The target is a GST N-terminal domain-containing protein from Thermofilaceae, possibly one domain of it: MFKRNGAVGILFVDGGEESKRLLTKFSVSKLLEKLKVVDVSKNGLRGWLLLEYGTTEVPLLVTEDAVLSDPKSIEEYVEKLRKQ

The starting binder is a nanobody, numbered sequentially rather than by an antibody scheme: QVQLVESGGGLVQAGGSLRLSCAASGFTFSDYHMAWFRRAPGKEREFVAAIDASGGSTYYADSVKGRFTISRDHAKNTVSLQMNSLRPEDTAVYYCAARYANAGMTAPGGALIYWGQGTRVTVSA

The site centres on a target helix carrying Arg46, Gly47, Trp48, Leu50, Leu51, Glu52 and Tyr53, along with neighbouring loops and strands. All structures and outcomes here are computed, not measured.

## Mutant 1: A50D, I113M

The binder's Ala50, in CDR2, grazes target Leu50, while Ile113 in CDR3 rests on target Leu51. This mutant is predicted to bind much more weakly, and it has no reliable pose. A charge beside a leucine is a plausible cost, though either replacement could be responsible.

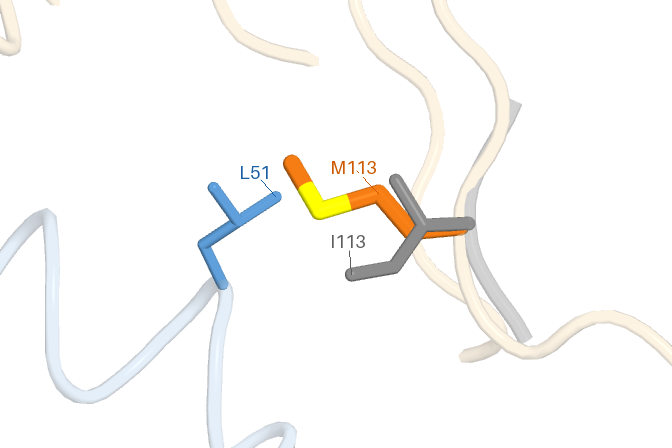
I113M overlaid on the earlier pose beside Leu51, with the old side chain gray, the new one orange and target residues blue. The close-ups each come from a single predicted structure, whose polar contacts are dashed; the discussion ignores those that don't recur across predictions.

## Mutant 2: R99M, N102M

In CDR3, Arg99 hydrogen bonds to the backbone of target Leu51 and Glu52 and lies against Leu51, Tyr53 and Gly54. The binder's Asn102 only brushes the last two. The pair is predicted to be deleterious. The new contacts are uncertain, but methionine cannot donate arginine's side-chain hydrogen bonds, which may explain the loss.

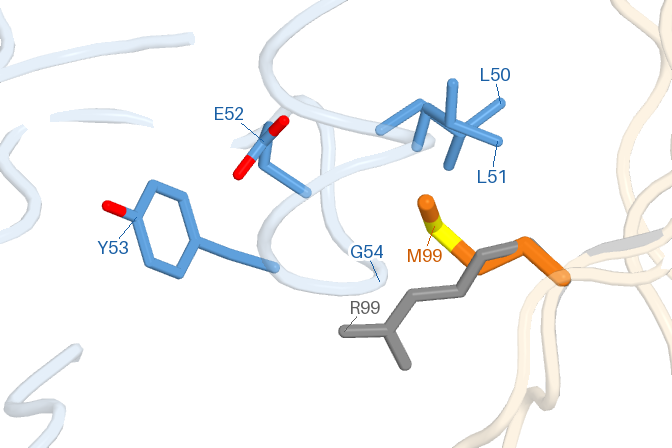
R99M overlaid on the earlier pose, with target Leu50 through Gly54.

## Mutant 3: Y59H, I113F

Tyr59 in CDR2 contacts target Arg46 and hydrogen bonds to Thr56, and the binder's Ile113 sits on target Leu51. Weaker binding is predicted, with no dependable pose. Histidine may fall short of tyrosine's reach, or phenylalanine may crowd the leucine.

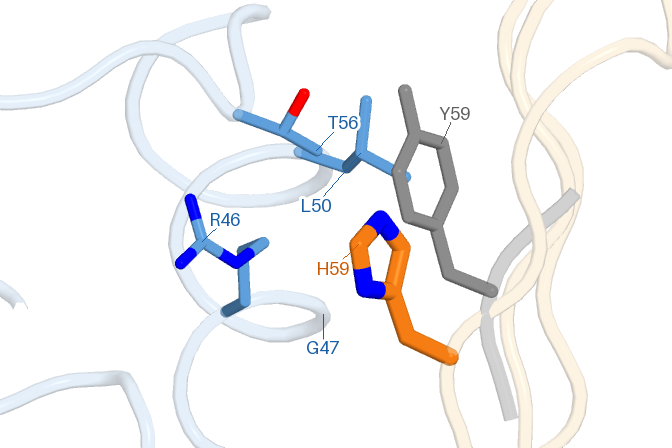
Y59H with target Arg46, Gly47, Leu50 and Thr56.

## Mutant 4: R99W

Only Arg99 changes, the binder residue bonded to the backbone at the end of the target helix. The replacement is predicted to be strongly deleterious. No clear pose emerges, but a rigid indole probably cannot reproduce the way arginine reaches those carbonyls.

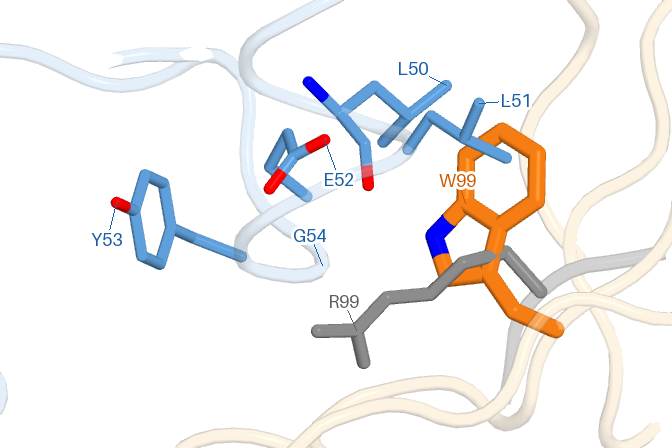
R99W overlaid on the earlier pose, with target Leu50 through Gly54.

## Mutant 5: Y100F, N102Y

Both CDR3 residues are peripheral: Tyr100 skims target Gly54, and Asn102 skims Tyr53 and Gly54. The change is predicted to be neutral, so the start remains the best design so far. Phe100 keeps its light touch and Tyr102 finds no lasting partner, suggesting that neither position contributes much directly.

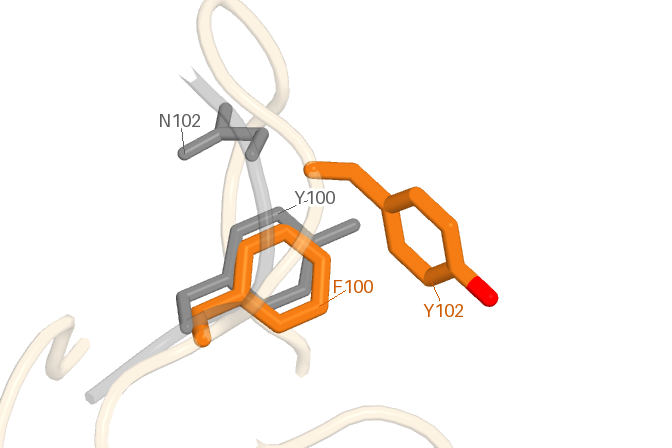
Y100F and N102Y, with no target residue close enough to draw.

## Mutant 6: H33Y, I113W

His33 in CDR1 lies against target Leu50 and Gly54 and hydrogen bonds to the Gly54 backbone, while Ile113 meets target Leu51. The mutant is predicted to bind more weakly. Its placement is unresolved, but both side chains grow, so crowding is one possible cause.

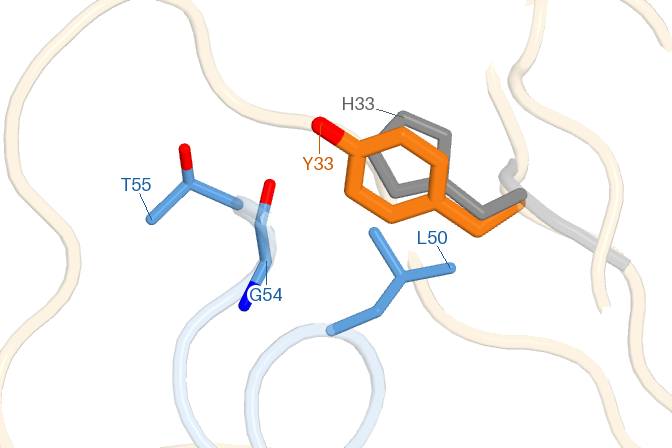
H33Y overlaid on the earlier pose, with target Leu50, Gly54 and Thr55.

## Mutant 7: Y59S, R99E

The binder's Tyr59 contacts target Arg46 and Thr56, and its Arg99 bonds to the target backbone. Predicted binding is far weaker, and the pose is undetermined. Serine gives up the aromatic surface, while glutamate would offer negative charge to carbonyls that need donors. Both may contribute.

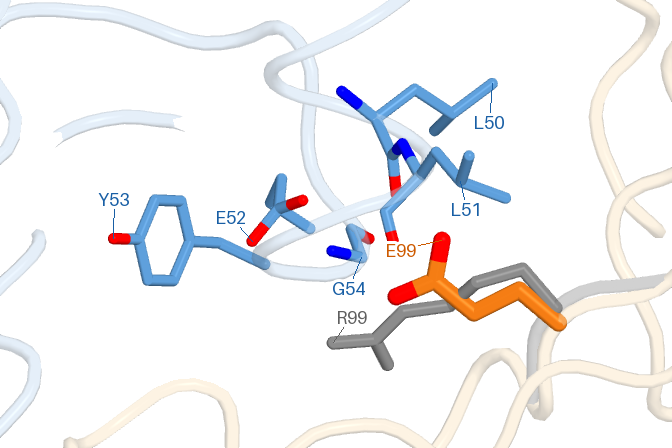
R99E overlaid on the earlier pose, with target Leu50 through Gly54.

## Mutant 8: H33F, R99N

The binder's His33 and Arg99 both hydrogen bond to the target backbone where the helix ends. Replacing them is predicted to be deleterious. Without a trustworthy pose the reason is an inference: phenylalanine lacks histidine's polar nitrogens, and asparagine is probably too short to substitute for arginine.

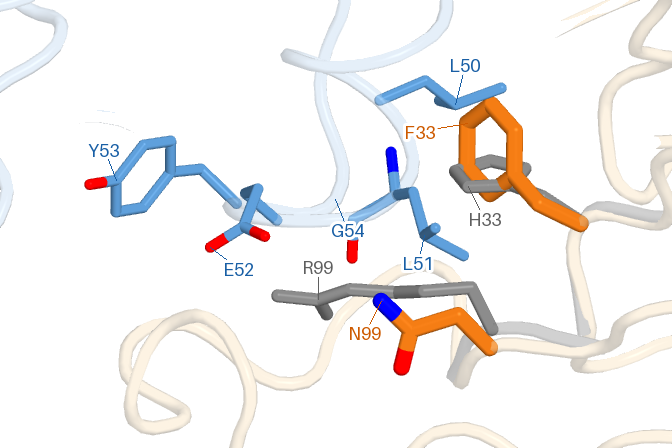
H33F and R99N overlaid on the earlier pose, with target Leu50 through Gly54.

## Mutant 9: R99L, G104Y

Arg99, with its bonds to target Leu51 and Glu52, changes alongside CDR3's Gly104, which grazes target Tyr53. This combination is predicted to bind more weakly than the start, still the best design so far. The mutant cannot be placed reliably. Leucine's inability to make those bonds fits the other replacements at 99, although losing glycine could also strain the loop.

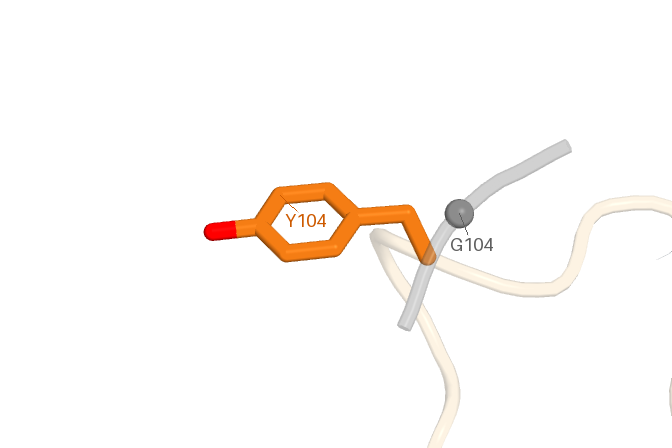
G104Y overlaid on the earlier pose, with no target residue close enough to draw.

## Mutant 10: M105L

Met105 in CDR3 leans on target Tyr53. With leucine here the nanobody is predicted to bind more tightly, and this becomes the best design so far.

The pose shifts, and Leu105 meets target Thr55, Leu60 and Val67. The binder's Ala35 gains contact with target Leu51, and its Ala50 and Tyr59 with Gly47. In exchange, Phe37 leaves target Leu51 and Tyr59 loses Thr56, hydrogen bond included. The benefit probably reflects this overall reseating as well as leucine's fit to a largely nonpolar patch.

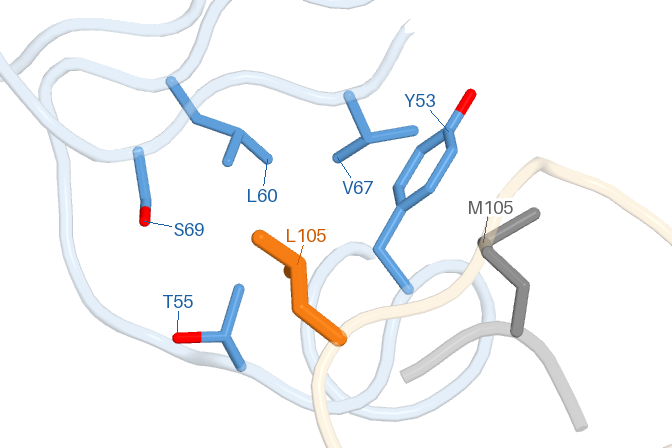
M105L with the old binder overlaid on the new pose, near target Tyr53, Thr55, Leu60, Val67 and Ser69.

## Mutant 11: A50T, D52A

In CDR2, Ala50 now sits against target Gly47, and Asp52 brushes Leu50. Predicted binding is essentially unchanged, and the pair is not kept. Thr50 adds a hydrogen bond to the Gly47 backbone, while Ala52 stays marginal. The binder's Phe37 and Ile113 engage target Leu51, and its Thr106 forms a backbone hydrogen bond with Tyr53. These added contacts do not explain the flat result.

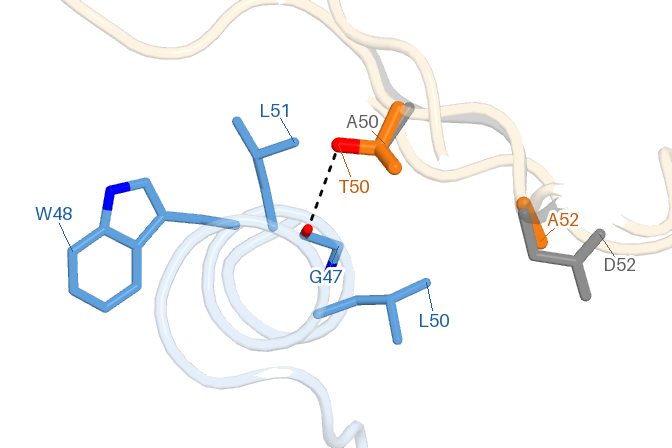
A50T and D52A with target Gly47, Trp48, Leu50 and Leu51.

## Mutant 12: Y59R, P108I

Tyr59 covers target Arg46 and Gly47, while Pro108 in CDR3 contacts target Tyr53 and Val62. The mutant is predicted to bind much more weakly and has no well-defined pose. Arg59 may repel the target's arginine, and removing proline could also reshape CDR3.

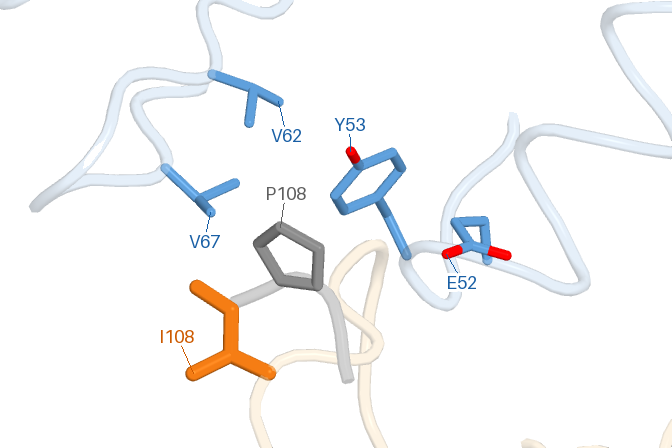
P108I overlaid on the earlier pose, with target Glu52, Tyr53, Val62 and Val67.

## Mutant 13: T106S, P108F

CDR3's Thr106 lightly touches target Tyr53 and Val67, and Pro108 rests on Tyr53 and Val62. Together the replacements are predicted to be beneficial, and both are carried forward. Ser106 stays peripheral and Phe108 has no persistent target contact. The binder's Ile113 gains contact with target Leu51, while Leu105 loses Leu60. The contacts offer no clear explanation, though a change in loop shape is possible.

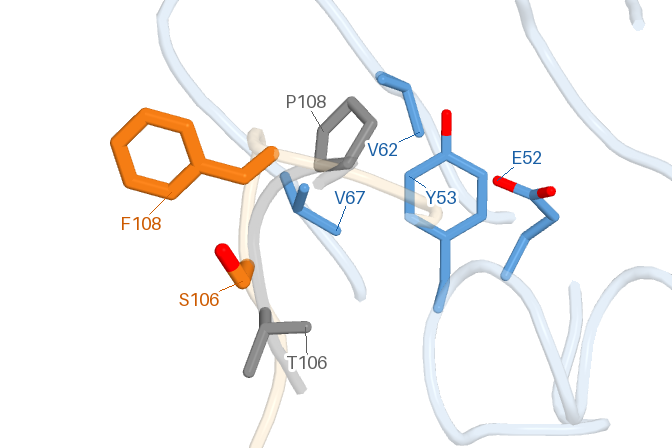
T106S and P108F with target Glu52, Tyr53, Val62 and Val67.

## Mutant 14: A35V, S106I

Ala35 in CDR1 lies against target Leu51, and the binder's Ser106 skims Tyr53 and Val67. Much weaker binding is predicted. In a shifted pose, Val35 only grazes target Leu50 and Ile106 has no stable partner. Framework Phe37 and Trp115 pick up target Leu51, but Phe47 loses Trp48, and Ala50 and Tyr59 lose Gly47. Extra branched bulk at either position may displace the helix from its seat.

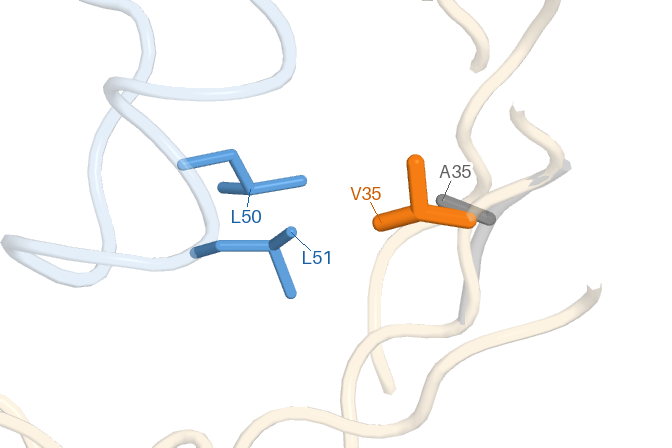
A35V with the old binder overlaid on the new pose, near target Leu50 and Leu51.

## Mutant 15: Y100D, L105M

The binder's Tyr100 has no consistent target contact at this stage, while Leu105 touches target Thr55 and Val67. This mutant is predicted to bind more tightly and becomes the best design so far. Asp100 also lacks a steady partner, and the restored Met105 keeps leucine's, so contacts do not account for the gain. Since leucine was favored earlier, either Asp100 supplies the benefit or the preference at 105 depends on the surrounding loop.

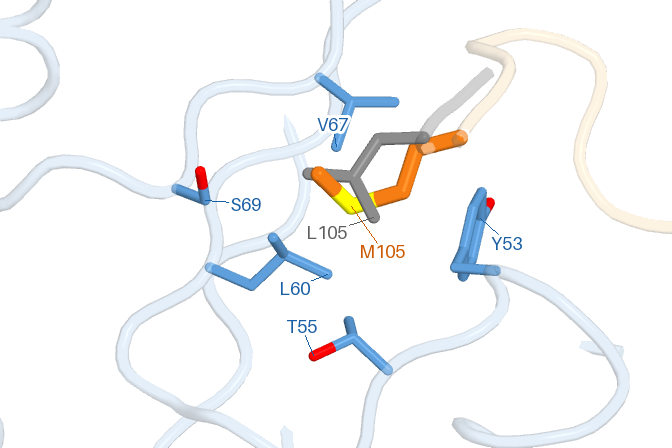
L105M with target Tyr53, Thr55, Leu60, Val67 and Ser69.

## Mutant 16: Y59T, G110Y

Tyr59 spans target Arg46 and Gly47, and the backbone of CDR3's Gly110 hydrogen bonds to target Glu52. The pair is predicted to be strongly deleterious. The pose moves, leaving Thr59 with only Arg46 and Tyr110 with no lasting contact. The binder also loses Phe47's contact with target Trp48, Ala50's with Gly47 and Tyr60's backbone bond to Gly44. A smaller surface at 59 and new bulk at 110 could each unseat it.

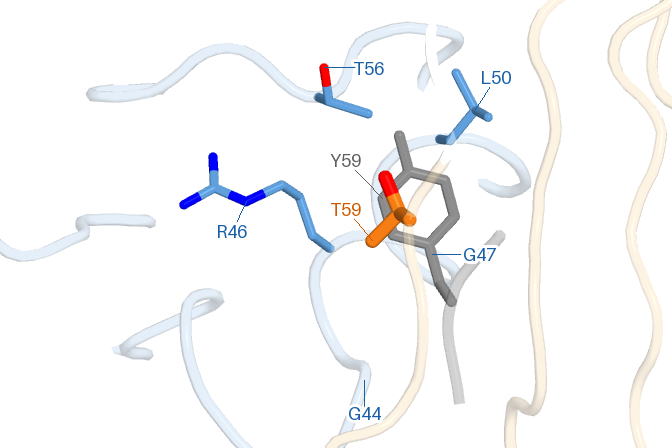
Y59T with target Gly44, Arg46, Gly47, Leu50 and Thr56.

## What the predictions favor

The best design overall is mutant 15: QVQLVESGGGLVQAGGSLRLSCAASGFTFSDYHMAWFRRAPGKEREFVAAIDASGGSTYYADSVKGRFTISRDHAKNTVSLQMNSLRPEDTAVYYCAARDANAGMSAFGGALIYWGQGTRVTVSA

It differs from the start by Y100D, T106S and P108F, and is predicted to bind far more tightly, with a confidently modelled interface.

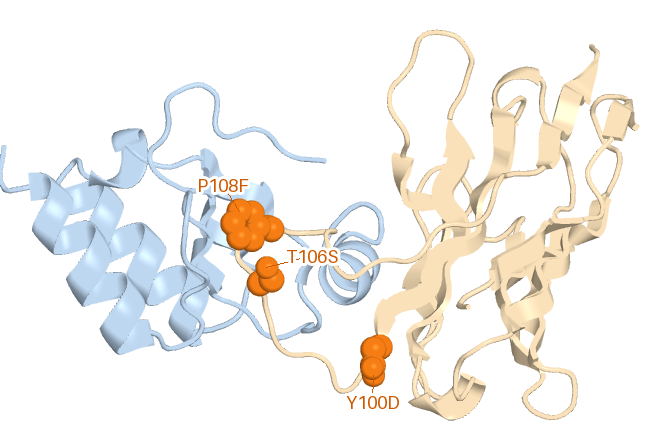
The final complex, with the target pale blue, the binder pale orange and side chains that differ from the start as orange spheres.

The predictions favor a binder that fits closely around the target helix. Binder Ala35 and Ile113 meet target Leu51, His33 meets Leu50, Phe37 and Phe47 cover Trp48, and Ala50 and Tyr59 lie over Gly47. Hydrogen bonds flank this core, from binder Tyr60 and Asp62 to target Gly44 and Asn43 at one end, and from Arg99 and Gly110 to Leu51 and Glu52 at the other. CDR3 extends the interface, with Met105 on target Thr55 and Val67, and Ala107 on Asp65 and Ala66.

The clearest preference is for arginine at 99, where every mutant tried is predicted to bind more weakly. Paired replacements also point, less directly, to tyrosine at 59, histidine at 33, isoleucine at 113, alanine at 35 and glycine at 110. Position 50 accepts a small uncharged residue, and 105 suits leucine or methionine depending on context. The predictions argue against charge at 50 or 59 and added bulk beside target Leu51, while leaving room to vary CDR3 residues at the edge of the interface.